A tyrosine on a largely hydrophobic helix was the landmark of this site on riboflavin synthase from Actinomycetota, with loops of mixed polar and nonpolar character lying alongside. The binder was a helical miniprotein of 64 residues. Every structure and binding outcome described here was computed, and none was measured.

Target sequence: MFTGIVTSLGVVKKARARGRVLELEMEAPRLAREIEVGDSVSVNGVCLTATRTTRKAFSAQAMDETLSVTTIDSLKKGSIVNLEPAARLSDRIGGHMVQGHIDHTAPVVRIEDLEGARRIWFEPPEAVIRYLVPKGSIAIDGVSLTIVEVGRTSFQVALIPHTLEVTTLRDLSVGSVVNLEVDVMAKYVEKFVTAFNERGPAVSNDFVERDRH

Starting binder, the initial baseline: SDEEEEALVERAARAFKRAVRRQVDAGRGEDPLILFLYQVANYDTIKRYARRVLRQRRDAADAQ

The two are predicted to dock like this:
């Protein structure tokens, strides 16, 4: 489980395809000292497992399924990534609940700098946009953000200077592709309300019991 | 009407919060997902999601 509060940036030092696996080595001196082999780390919002650590770097592997539905396959030497180690039970929860399971990628379609904030529009598929609401949460490349507006085919977030300073989001341009993760609460509310609308207020909460993985 | 829709949204949001609380009362409050839903289930946010779902279902029914 992650929070969408990015704690550090990493630099890809090695990206090597071996069969159906992409092997990544990422330089991240602060993070590398905090994690152990077997720990989960969010890399641009994708939950990966650390397979090797050193004082300044860690390695992870991305399987073919992950490569096909995320931006991880495009990482190469020199790529900069958002990093967040998995939350511990005692950690405070900033942001929102982020699983590190990408729903879809989407392109940036518009950027405007206005009054000290950067507004960015993304054009995700219908399967994603149906879960989005103004003032709701979304994770973009692992960064928890509040949605400003939702149109028919796009949505907008506003980035404050701090977010731009400490994440890869400052480097986005029109045509950039990002990883999106929908707020899991939206999915649970959908499941419940669908049953509620058909059966009324006495609906069982089975939707929570059945989503174990 | 808008008033009827909002009343339904209110009832659905309250029922959702009660359903999450029942999961906690049934001894599932140690599940990180259930605990998350219980702790951060902001009523206004739940209503926003519920309203979107109800509108989507209405629009789908009207198209049939």
């Amino acid at each position: 489980m992650f929070t969408g509060i990015v704690t550090s940036l990493g630099v890809v030092k090695k990206a090597r395809a071996r069969g159906r696996v992409l092997e990544l080595e990422m330089e991240a001196p602060r993070l590398a000292r905090e994690i152990e082999v077997g720990d989960s780390v969010s890399v641009n919002g994708v939950c990966l497992t650390a397979t090797r650590t050193t004082r300044k770097a860690f390695s992870a592997q991305a399987m073919d399924e992950t490569l096909s539905v995320t931006t991880i396959d495009s990482l190469k030497k020199g790529s900069i990534v958002n990093l967040e180690p998995a939350a511990r039970l005692s950690d405070r929860i900033g942001g929102h609940m982020v699983q590190g399971h990408i729903d879809h990628t989407a392109p940036v379609v518009r950027i405007e700098d206005l009054e000290g904030a950067r507004r960015i529009w993304f054009e995700p598929p219908e399967a994603v946009i149906r879960y989005l609401v103004p003032k709701g949460s979304i994770a973009i490349d692992g960064v928890s953000l509040t949605i400003v507006e939702v149109g028919r085919t796009s949505f907008q977030v506003a980035l404050i200077p701090h977010t731009l300073e400490v994440t890869t989001l400052r480097d986005l341009s029109v045509g950039s592709v990002v990883n999106l993760e929908v707020d899991v609460m939206a999915k649970y509310v959908e499941k419940f309300v669908t049953a509620f609308n058909e059966r009324g207020p006495a609906v069982s909460n089975d939707f929570v019991e059945r989503d174990r993985h | 009407s808008d008033e009827e829709e909002e009343a339904l949204v209110e009832r659905a949001a309250r029922a959702f919060k009660r359903a999450v609380r029942r999961q906690v009362d049934a001894g599932r409050g140690e599940d990180p997902l259930i605990l998350f839903l219980y702790q951060v289930a902001n009523y206004d946010t739940i209503k926003r999601y519920a309203r979107r779902v109800l509108r989507q279902r209405r629009d789908a029914a009207d198209a049939q």

The first design changed Y to K at binder position 49, in helix 3, and ranked far lower. The tyrosine had rested against target V133, M185, A186 and V189 while hydrogen bonding to D183. The lysine could not be placed reliably, but a flexible, charged chain was probably a poor substitute for a ring in this mostly nonpolar patch.

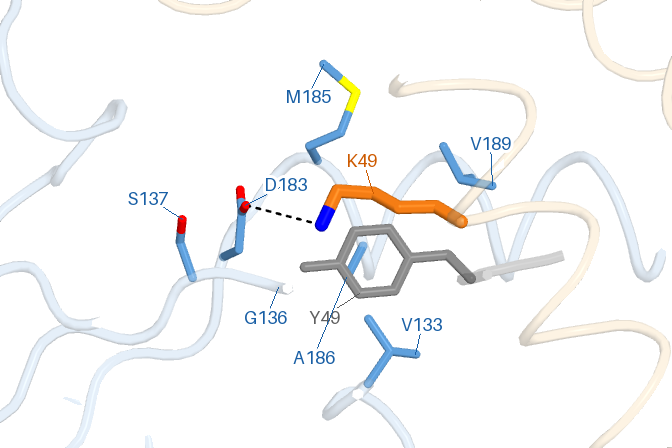
Y to K at position 49, with the old side chain gray, the new one orange, and target residues including V133, D183 and M185 blue. Throughout, dashed lines are the polar contacts of just the one model drawn; some don't hold up in repeat predictions, and the text doesn't count them.

F to W at position 16, in helix 1, was predicted to impair binding. The phenylalanine had lain among target Y188, V189, F192 and F207. Tryptophan reached M185 but lost F207, suggesting that the larger ring fitted this aromatic cluster less well.

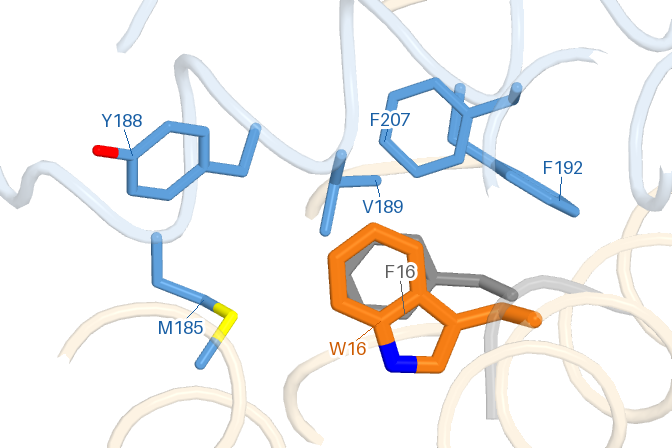
F to W at position 16, with target M185, Y188, V189, F192 and F207.

With Y to F at position 49, predicted binding was weaker. The ring kept the same neighbours but could no longer hydrogen bond to target D183. Since lysine had cost much more, both the ring and its hydroxyl appeared to contribute.

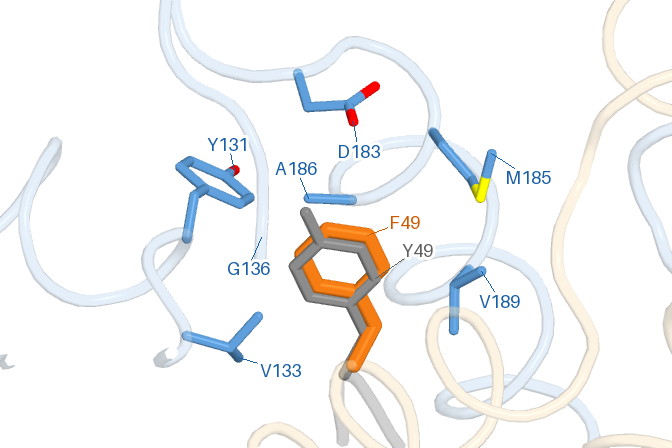
Y to F at position 49, with target V133, D183, M185 and V189.

A design combining F to M at position 16, R to I at 28, A to S at 41 and R to E at 52 ranked lower. Methionine preserved the contacts at position 16, and the two loop positions had only grazed the target. Glutamate, however, lost the hydrogen bonds from binder R52 to the backbone of target I129, R130 and L132. That loss was a plausible cause, though it was not tested alone.

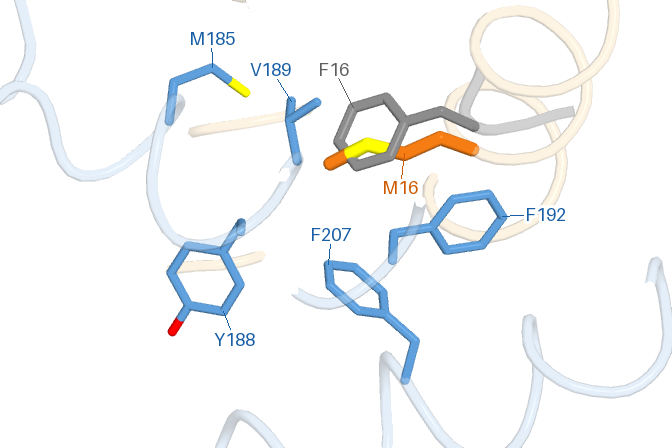
F to M at position 16, with target Y188, V189, F192 and F207.

F to Y at position 36, in helix 2, was predicted to be advantageous and entered the baseline. Where phenylalanine had leaned on target M97, tyrosine also reached H96, V184 and M185 and hydrogen bonded to D183. Binder Y49 gave up its own bond to that aspartate, so the gain probably came from broader packing while the carboxylate kept a partner.

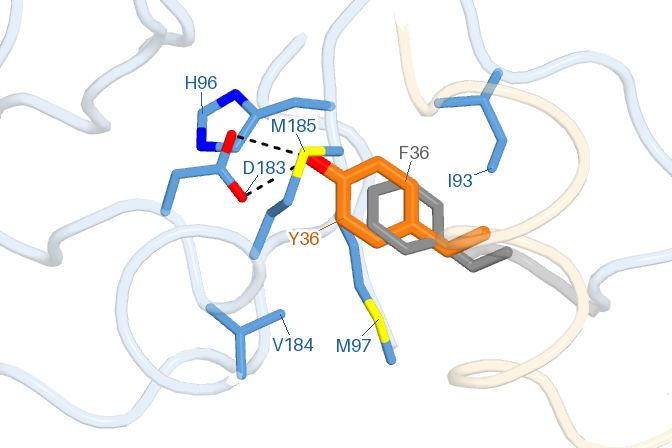
F to Y at position 36, with target H96, M97, D183, V184 and M185.

Together, F to Y at position 16, A to T at 19, V to Y at 53 and R to Y at 57 were predicted to be damaging. Position 16 lost target Y188, and position 19 lost target S204. The new helix 3 tyrosines hydrogen bonded to the target's A186 backbone and T194, but the salt bridge to E198 disappeared, as did bonds to the backbone around R130 and L132. No single substitution could be blamed.

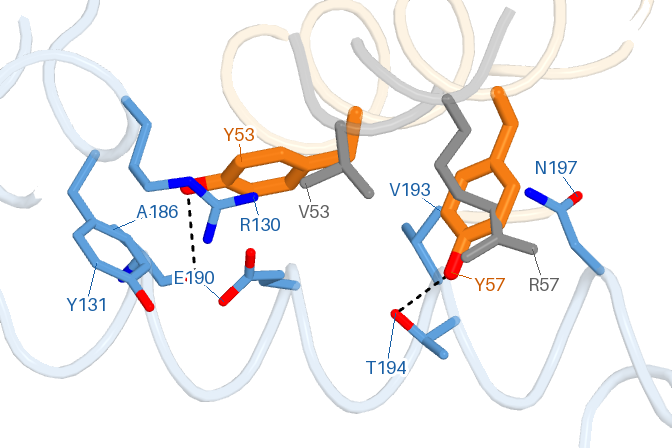
V to Y at position 53 and R to Y at 57, with target A186, E190, V193, T194 and N197.

R to V at position 22, in helix 1, was predicted to be tolerated, and the baseline stayed. Arginine had hydrogen bonded to target S204 and N205, whereas valine only brushed N205, so those bonds seemed to be worth little.

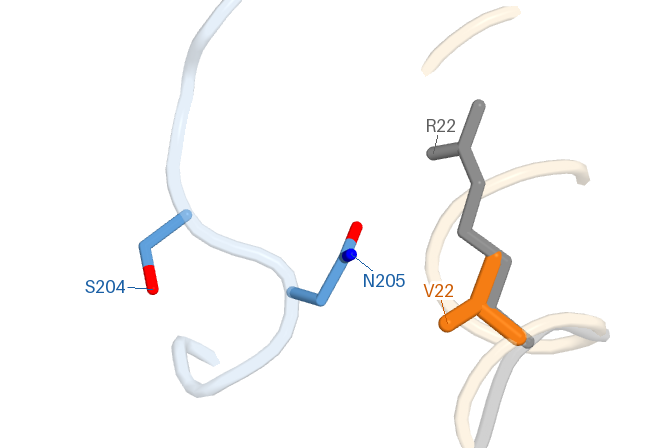
R to V at position 22, with target S204 and N205.

R to K at position 22 left the ranking essentially unchanged and was not kept. Lysine lay against target N205 without the arginine's hydrogen bonds, again pointing to a permissive position.

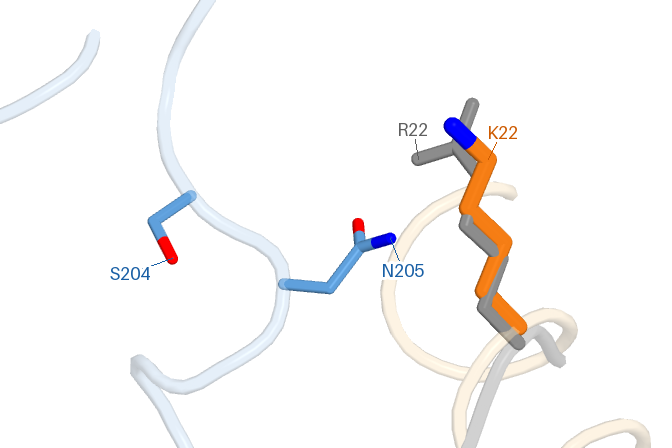
R to K at position 22, with target S204 and N205.

The design with V to K at position 53, in helix 3, ranked lower. Lysine retained valine's contacts with target E190 and V193 and added a salt bridge to E190, but it also brought its positive charge near target R130. Repulsion, or the cost of partly burying a charge, may have outweighed the new pairing.

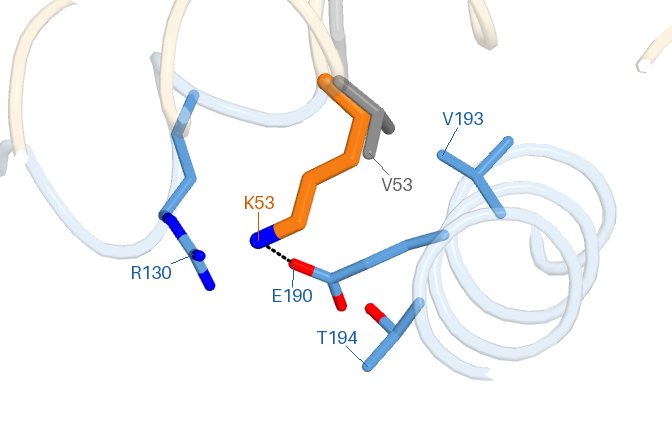
V to K at position 53, with target R130, E190 and V193.

V to K at position 40, in helix 2, was predicted to improve binding and was carried forward. Valine had scarcely reached target I93 and M185. The longer lysine lay along I93 and hydrogen bonded to its backbone, while binder I46 gained contact with target V189. Extra reach ending in a hydrogen bond donor apparently suited this loop.

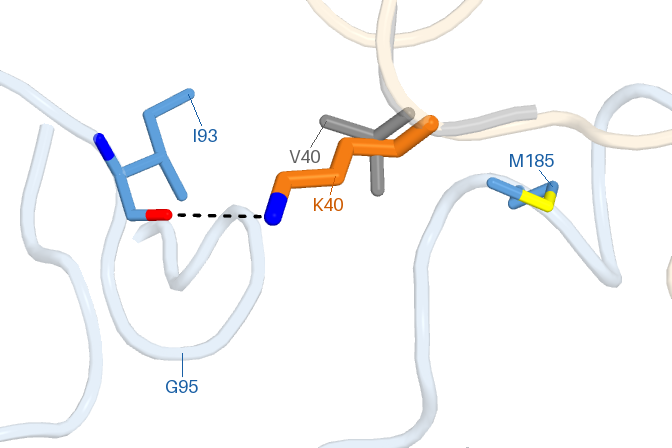
V to K at position 40, with target I93, G95 and M185.

After R to K at position 52, predicted binding was about the same, and arginine remained. Lysine still bonded to the backbone of target I129 and L132, though no longer to that of R130. Either cation can donate to backbone carbonyls, which the glutamate tried earlier could not do.

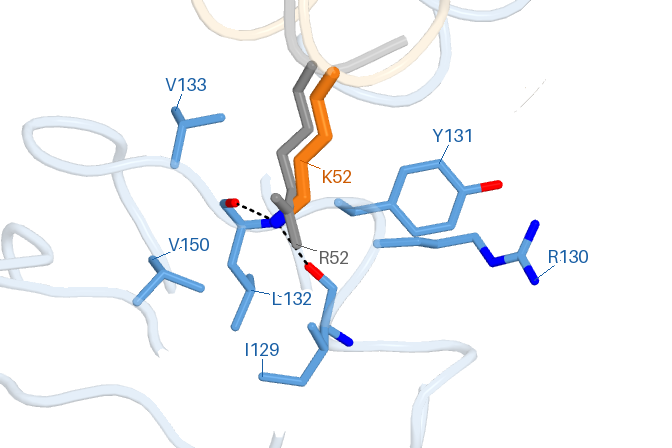
R to K at position 52, with target I129, R130, L132 and V133.

A design combining Q to L at position 23, L to D at 33, A to G at 41 and Q to L at 56 ranked higher and became the baseline. Binder D33 kept the leucine's contact with target Y188 and added a hydrogen bond, and binder L37 settled against the same ring. Binder L23 touched target N205 as well as V208. Meanwhile, glycine all but lost target M185, and position 56 stayed against target R130 without its backbone bond. The bond to Y188 may have helped, but the credit belonged to the whole set.

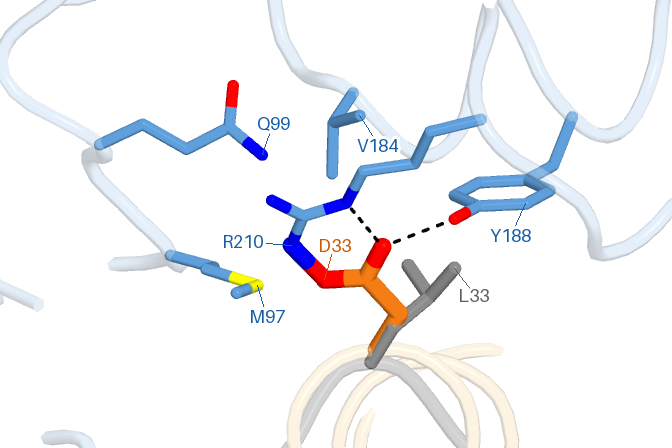
L to D at position 33, with target M97, Q99, V184, Y188 and R210.

R to P at position 11 ranked level with the baseline and was not adopted. Proline touched target F196 as arginine had, although binder L8 lost its contact there. Proline usually strains a helix, and the contacts did not explain why it was tolerated.

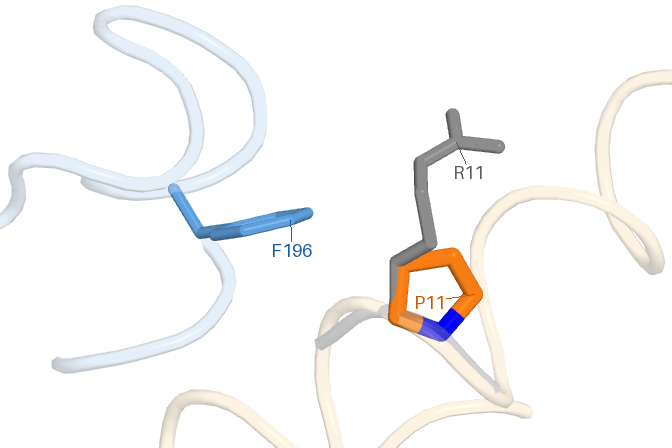
R to P at position 11, with target F196.

A to L at position 15, in helix 1, made little difference to predicted binding, so alanine stayed. Leucine kept target F192 and F196 and extended to P201, but the added surface seemed to bring no net benefit.

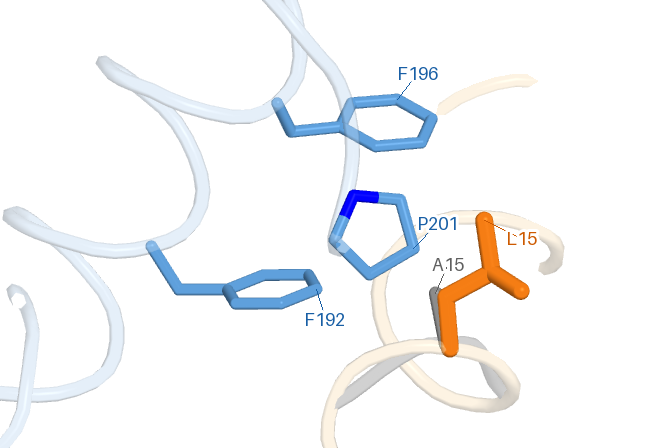
A to L at position 15, with target F192, F196 and P201.

A to Y at position 15 was predicted to be tolerated and left the baseline as it was. The ring met the same target residues as leucine, suggesting that there was room for bulk here but no need for it.

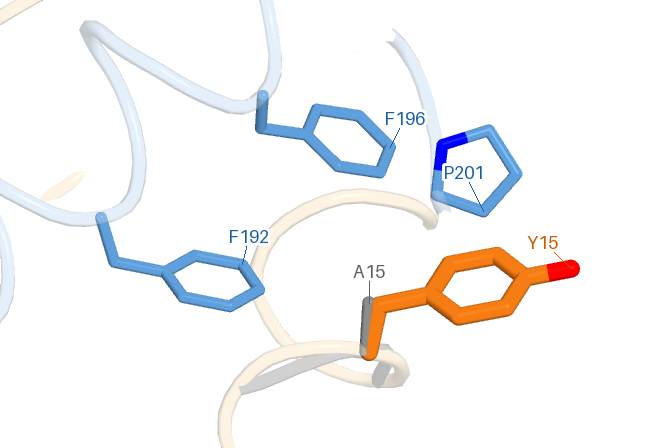
A to Y at position 15, with target F192, F196 and P201.

With A to G at position 15, V to E at 20, Q to R at 39 and A to I at 50, predicted binding was weaker. Isoleucine sat more fully against target V189 and V193 than alanine had, while the new charged residues made little or no target contact. Glycine lost target F196 and nearly lost F192, and binder F16 slipped off target Y188. A loosened helix 1 was one possible explanation, though the substitutions were not separated.

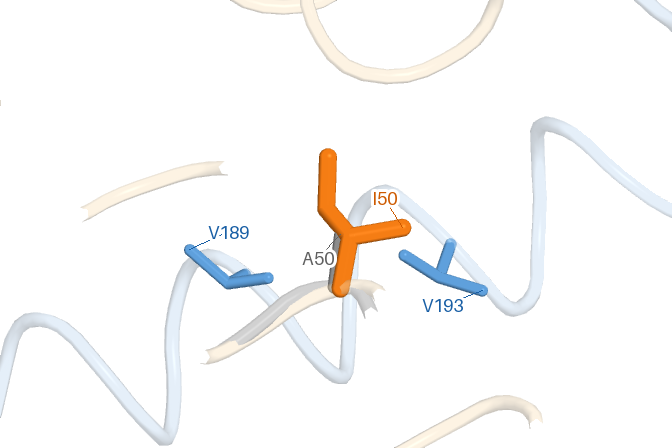
A to I at position 50, with target V189 and V193.

The best design overall carried F to Y at position 36, V to K at 40, Q to L at 23, L to D at 33, A to G at 41 and Q to L at 56. It ranked far higher than the start, and its interface was predicted with confidence.

Final sequence: SDEEEEALVERAARAFKRAVRRLVDAGRGEDPDILYLYQKGNYDTIKRYARRVLRLRRDAADAQ

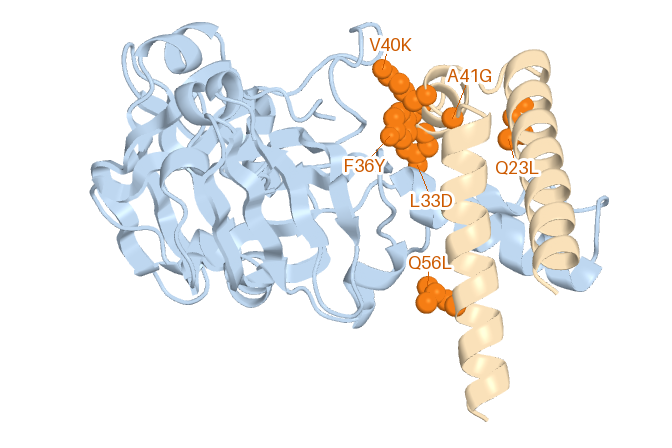
The whole final complex, with the target pale blue, the binder pale orange and the side chains that differ from the start as orange spheres.

The predictions favored an aromatic core on the binder: phenylalanine at position 16 against target Y188, V189, F192 and F207, and tyrosines at 36 and 49 around target M185, with a hydroxyl available to D183. Around that core they favored long, positively charged donors directed at the target's backbone, namely lysine at 40 and arginine or lysine at 52. Valine was preferred to lysine at 53, and binder L23, D33, G41 and L56 were supported only as a group. Positions 11, 15 and 22 accepted each single substitution tried, without gain.

The predictions argued most strongly against replacing the ring at 49 with lysine, and also against phenylalanine there and tryptophan at 16. Glutamate at 52, glycine at 15 and tyrosines at 16, 53 and 57 warranted more tentative caution, since they appeared only within combinations that ranked lower.